Biochemist: The target is curlin from Alphaproteobacteria, possibly a single domain of it: MTFSILKTATASLVLAAAFSAPAMANCNSAYLEQWGGGNGVAIEQYGFCNGTSVIQNGWGNTTMTFTDGAFNTTAIGQQGYGNEAYTAQGGVGNATGIAQFGRNNRADTTVGGRNNAVGVIQVGNGNSAETRQYGSGNVALIIQD

The starting minibinder is: MKEEEEKIFKFAAGPFFDYAKSSGREEVFLIYEKEEGNERERYVYEASIEEAEEIAEEVFEKN

Structural biologist: All the structures and changes in binding here are computational predictions, with no measurement to confirm them.

Biochemist: What does Y32A, in the binder's first strand, do?

Structural biologist: It is predicted to be strongly deleterious, so the starting design remains the parent. The tyrosine rests against target I143, which alanine hardly reaches. Binder R40 also loses its hydrogen bond to the backbone of target D145. Removing the ring probably leaves a hydrophobic surface poorly covered.

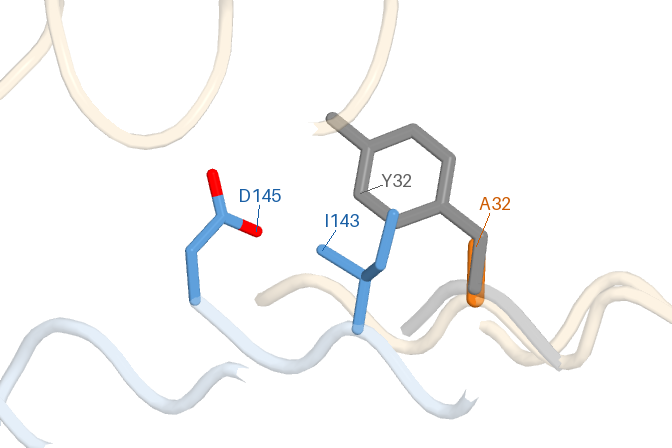
Y32A beside target I143 and D145, with the old side chain in gray, the new one in orange and target residues in blue. Here and below, any dashes link polar atoms that lie close in one sampled model; a bond that most other predictions lack is treated as absent in the text.

Biochemist: And F60V, in the second helix?

Structural biologist: That ranks better and becomes the parent. Valine contacts target F101, as the phenylalanine does. Nearby, binder E5 shifts from target Q79 to F101, while binder F9 leaves F101. A smaller hydrophobic group may fit this shared spot more comfortably.

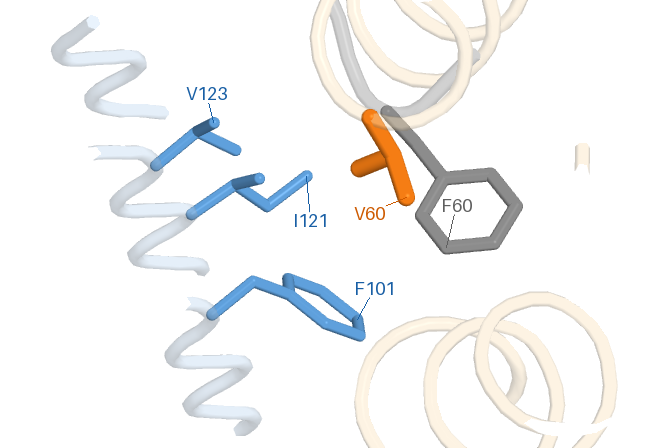
F60V with target F101, I121 and V123.

Biochemist: What about its neighbor, with V59A?

Structural biologist: The prediction is neutral, and the parent keeps valine. Alanine gives up target V123 and I143 but still meets D145, which binder Y32 now leans on too. Those hydrophobic contacts of the valine seem dispensable.

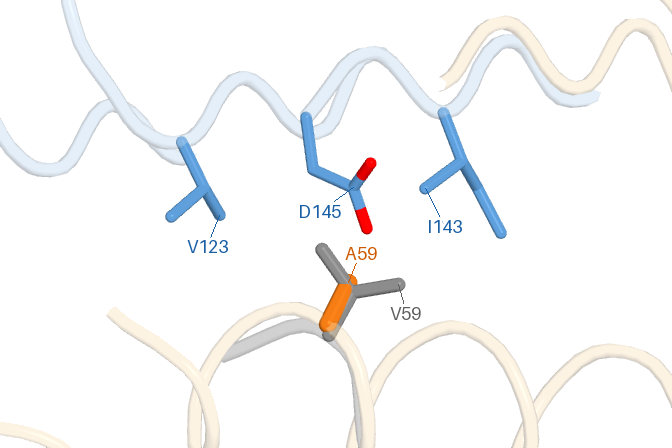
V59A with target V123, I143 and D145.

Biochemist: How does A20G, in the first helix, fare?

Structural biologist: It ranks far worse. Alanine only grazes target V139, and glycine makes no lasting contact. That small loss hardly explains the result. Glycine tends to destabilize helices, so the cost may lie within the binder.

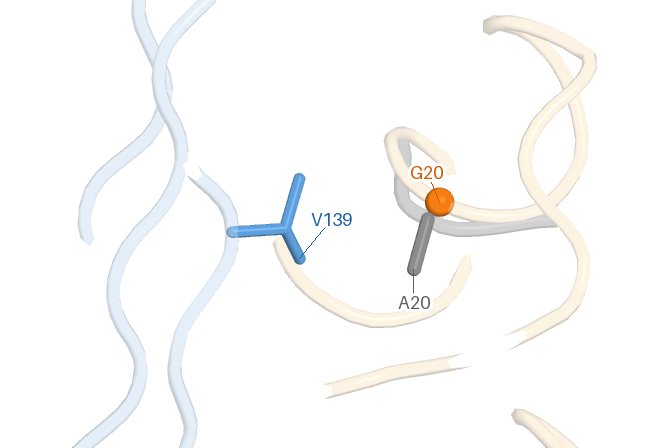
A20G near target V139.

Biochemist: Suppose F9Y is paired with E33F in the binder.

Structural biologist: The pair is predicted to be deleterious and is dropped. In the first helix, residue 9 trades target I121 for F101. In the strand, F33 keeps the backbone hydrogen bonds to target I143 and D145 and adds contact with I142, but lacks the glutamate's hydrogen bond to Q144. That polar loss could matter, though the two mutations aren't separated.

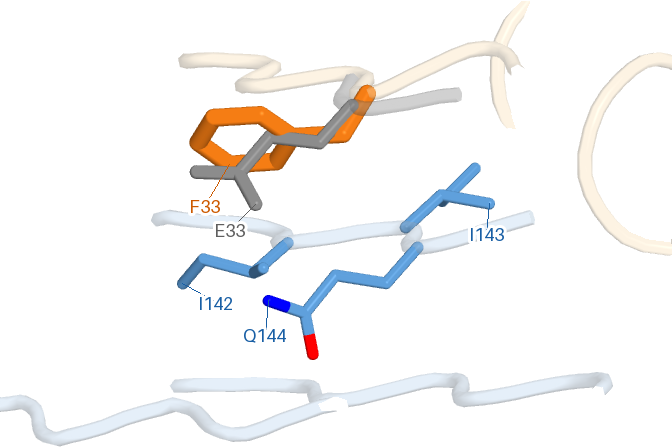
Binder E33F with target I142, I143 and Q144.

Biochemist: What happens with A20T and, at the binder's C-terminus, N63D?

Structural biologist: This variant ranks worse. Threonine makes fuller contact with target V139, and aspartate lies against V123 as asparagine does, so these contacts don't account for it. Threonine suits helices less well than alanine, and aspartate puts a charge beside a hydrophobic residue. Either might be responsible.

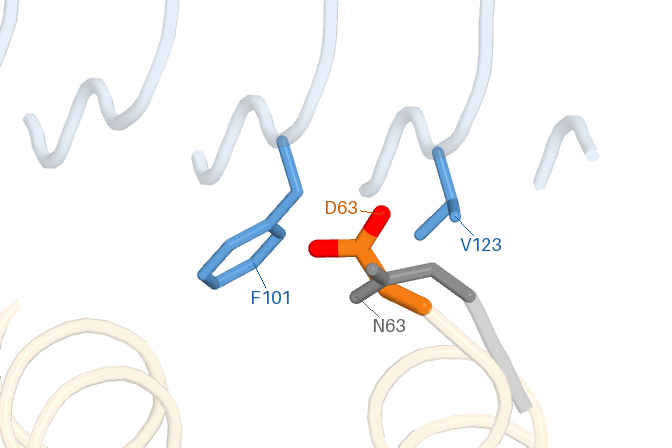
N63D with target F101 and V123.

Biochemist: And binder Y19W with E33L?

Structural biologist: Together they are predicted to be deleterious. Tryptophan spreads onto target N116 and V139, exchanging the tyrosine's hydrogen bond to the N115 backbone for one to the G93 backbone. Leucine preserves the strand pairing but cannot hydrogen-bond to target Q144. Binder R40 loses its bonds to target N127 and D145, and a new salt bridge from binder K62 to D145 apparently doesn't make up the difference.

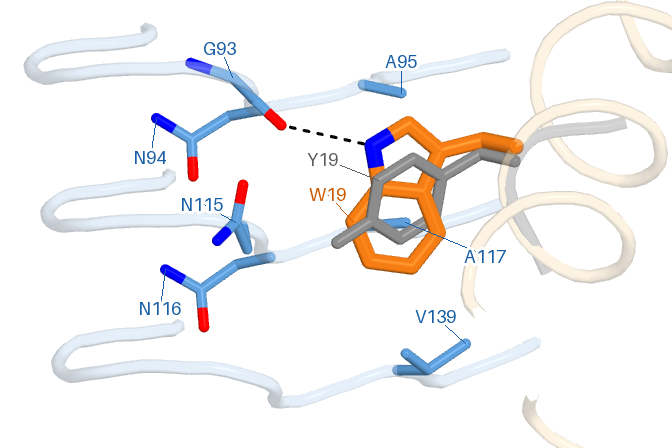
Y19W with target G93, A95, N115, N116, A117 and V139.

Biochemist: What do F29W and I55D in the binder give?

Structural biologist: A worse ranking, so the parent stays. Tryptophan in the first strand keeps the backbone bond to target L141, but loses the one to V139 and the contact with A140. In the second helix, aspartate largely withdraws from target I143, where the isoleucine sits snugly. A carboxylate is a plausible mismatch for that nonpolar surface, though both mutations could contribute.

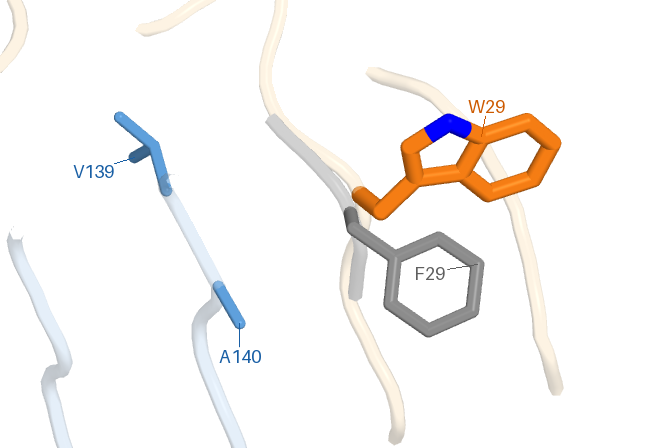
F29W with target V139 and A140.

Biochemist: How about K7R with F9Y, both in the first helix?

Structural biologist: They are predicted to be beneficial, and both enter the parent. Arginine maintains the lysine's salt bridge to the target's E33. Tyrosine again moves from target I121 to F101, and binder P15 gains contact with target T73. Arginine's broader charged group or the meeting of aromatic rings might help, but neither can claim the credit alone.

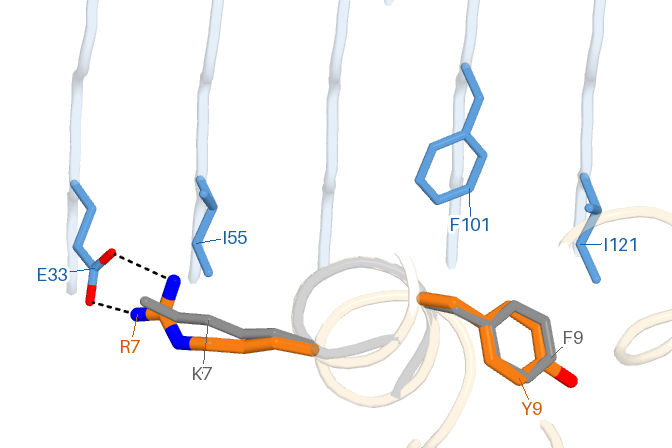
K7R and F9Y with target E33, I55, F101 and I121.

Biochemist: What is the result for Y32V with V59F?

Structural biologist: It ranks worse than the new parent. Valine at 32 still reaches target I143, while phenylalanine at 59 leaves V123 and lies along I143, Q144 and D145. Given Y32A, shrinking the tyrosine is a reasonable suspect, but the added bulk at 59 may also fit poorly.

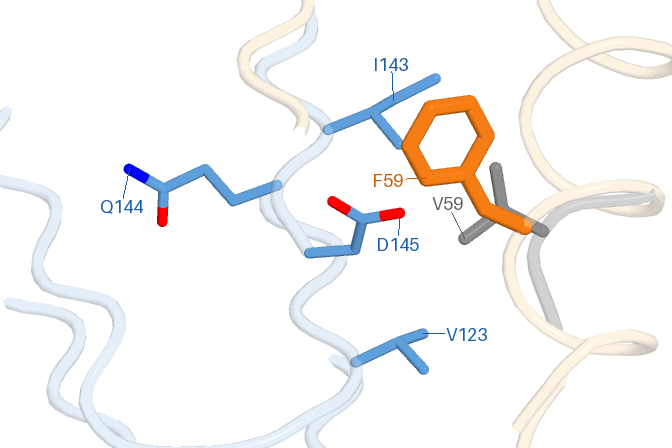
V59F with target V123, I143, Q144 and D145.

Biochemist: And F29I with A56L, in the second helix?

Structural biologist: That combination is predicted to be strongly deleterious. Like tryptophan, isoleucine at 29 keeps its bond to target L141 and loses V139 and A140. Alanine 56 just skims target I121 and I143, whereas leucine presses against I121. Binder Y19 also loses target A95. The leucine may crowd a tight space, though it isn't examined alone.

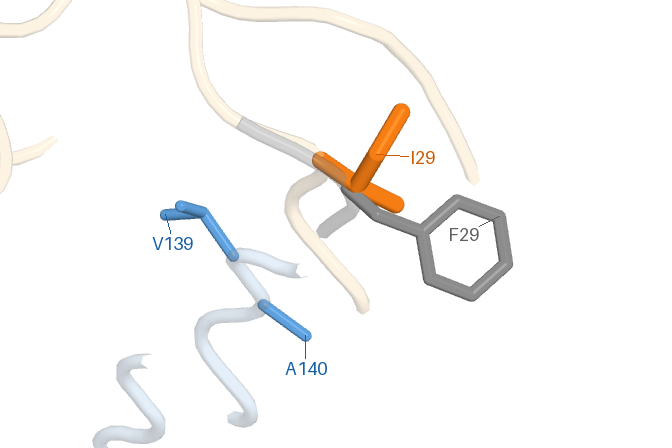
F29I with target V139 and A140.

Biochemist: What about P15W in the first helix, with L30E in the strand?

Structural biologist: The variant ranks far worse. Tryptophan keeps target T73 but swaps A75 for A95. Leucine 30 covers target L141 and I143, and glutamate scarcely meets either. Binder Y9 loses target F101, and binder Y19 loses N115 and V139. A charge on this hydrophobic patch is probably costly, and the large ring may disturb the helix's seating too.

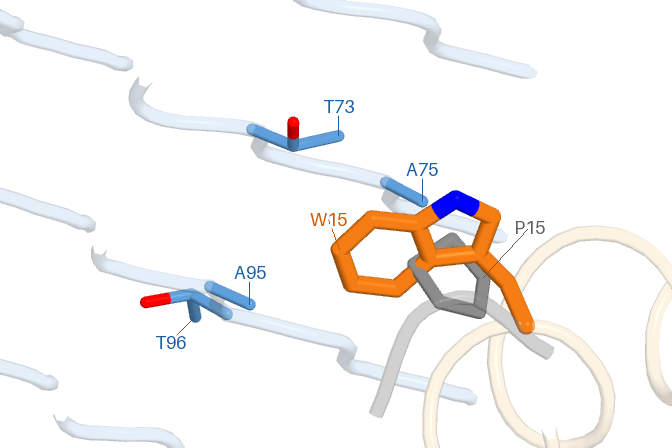
P15W with target T73, A75, A95 and T96.

Biochemist: Suppose Y9F restores the phenylalanine, alongside binder E33K.

Structural biologist: The predicted effect is strongly deleterious. Residue 9 returns from target F101 to I121. Lysine keeps the backbone pairing but loses the hydrogen bond to target Q144. Binder F29 also slips off target V139 and A140, and binder R40 releases N127. Every replacement of the binder's E33 so far loses the Q144 bond and ranks worse, which suggests that it matters, although each comes with a second mutation.

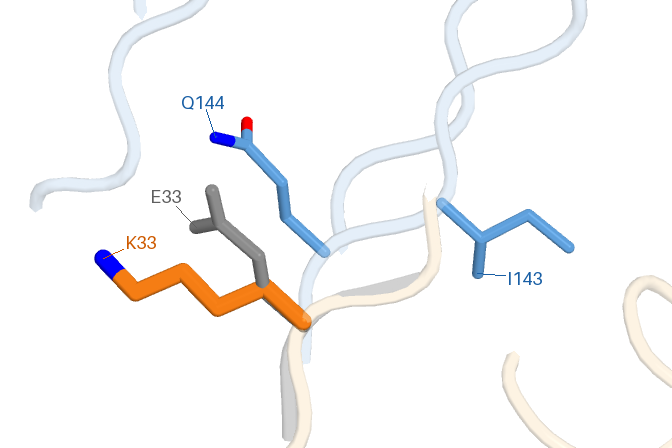
Binder E33K with target I143 and Q144.

Biochemist: How do E5R and F29D compare with the parent?

Structural biologist: They come out neutral and aren't retained. Arginine in the first helix touches target F101 just as glutamate does. Aspartate preserves the backbone bonds to target V139 and L141, along with the A140 contact. Unless the mutations offset each other, position 29 doesn't seem to need an aromatic ring.

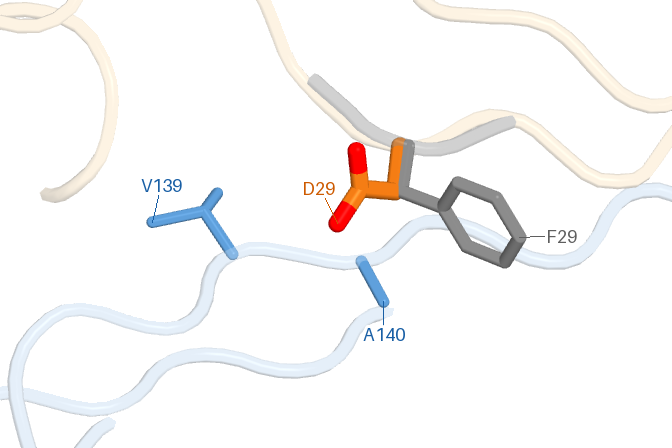
F29D with target V139 and A140.

Biochemist: And K34H, further along that strand?

Structural biologist: It ranks about the same, so lysine stays. Both side chains only brush target D145, which fits a position contributing little to the interface.

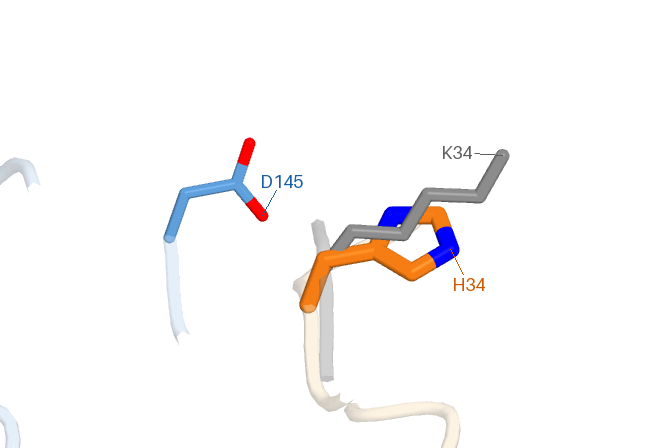
K34H near target D145.

Biochemist: What does A52L do in the second helix?

Structural biologist: It is predicted to be strongly deleterious. Alanine sits at the edge of contact with target L141 and I143. Leucine engages L141, but binder F29 loses its backbone bond to target V139 and its contact with A140, and binder Y19 loses V139 too. The extra bulk seems to wedge neighboring parts of the interface apart.

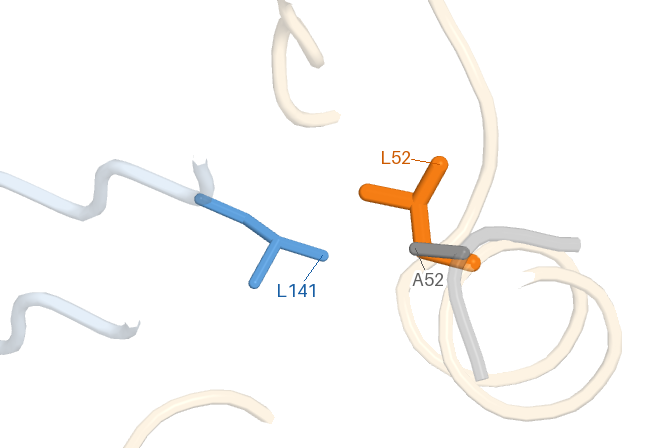
A52L beside target L141.

Biochemist: How does F11M, in the first helix, do with F29E?

Structural biologist: The pair ranks better and is carried forward. Methionine keeps target S53 and I55, leaves Y31, V54 and I76, and picks up A75. Glutamate holds the backbone bond to target L141 while losing V139 and A140. The contacts don't explain the gain. The tryptophan and isoleucine variants show the same losses at 29 and rank worse, so those losses alone can't decide the outcome. Flexible methionine may fit more easily, but that is a guess.

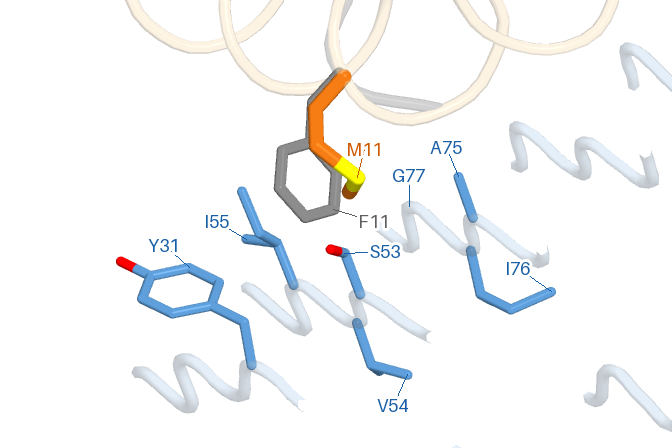
F11M with target Y31, S53, V54, I55, A75 and I76.

Biochemist: And F16K with Y19F, on the same helix?

Structural biologist: They rank far worse, leaving the parent unchanged. Phenylalanine 16 spans target A117, V118, G119, V139, A140 and L141, while lysine reaches only V118. Phenylalanine at 19 keeps the tyrosine's nonpolar contacts but lacks the hydroxyl to bond with the target's N115 backbone. Replacing a well-seated ring with a charge is probably the greater cost, though the pair can't establish that.

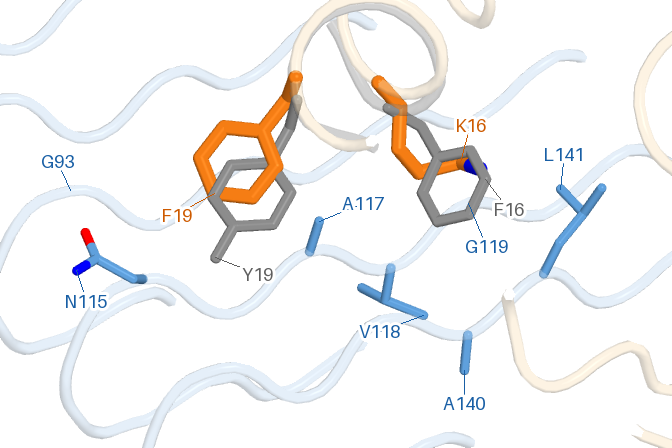
F16K and Y19F with target N115, A117, V118, G119, A140 and L141.

Biochemist: Which design is best overall?

Structural biologist: The one carrying K7R, F9Y, F11M, F29E and F60V. It ranks far better than the start, and its interface is predicted with confidence. Its sequence is: MKEEEERIYKMAAGPFFDYAKSSGREEVELIYEKEEGNERERYVYEASIEEAEEIAEEVVEKN

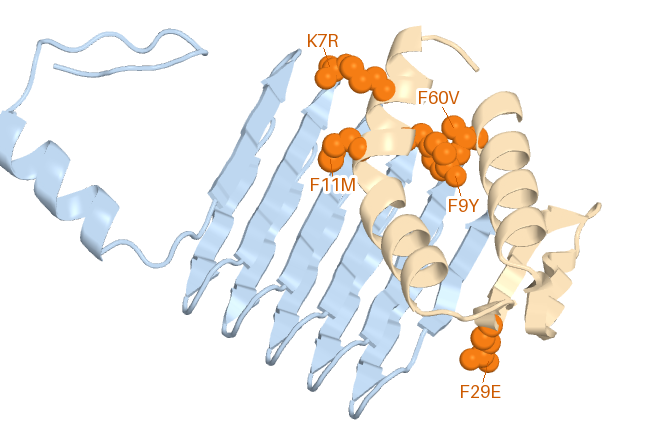
The final complex, with the target in pale blue, the binder in pale orange and side chains that differ from the start as orange spheres.

Biochemist: So what does this target want from a binder?

Structural biologist: The predictions favor a strand paired with the target's last strand, and helices covering the largely nonpolar face beside it. Binder residues 29, 31 and 33 make the backbone bonds to target L141, I143 and D145. Around target L141 and I143, hydrophobic side chains are preferred at binder L30, Y32 and I55, with the clearest evidence for a large residue at 32. Binder F16 supplies a ring over the patch around target G119, and a modest valine at 60 beats phenylalanine beside target F101.

At the margins, the favored design has binder R7 paired with target E33, binder Y19 bonded to the N115 backbone, and binder E33 bonded to Q144. It also has tyrosine at 9, methionine at 11 and glutamate at 29, though these are supported only in combinations.

The predictions argue against glycine at 20, bulk at 52 and probably 56, and, on the evidence of paired mutations, charges at binder positions 16, 30 and 55. Small residues with little target contact can still matter, and enlarging one to gain a contact may cost more elsewhere.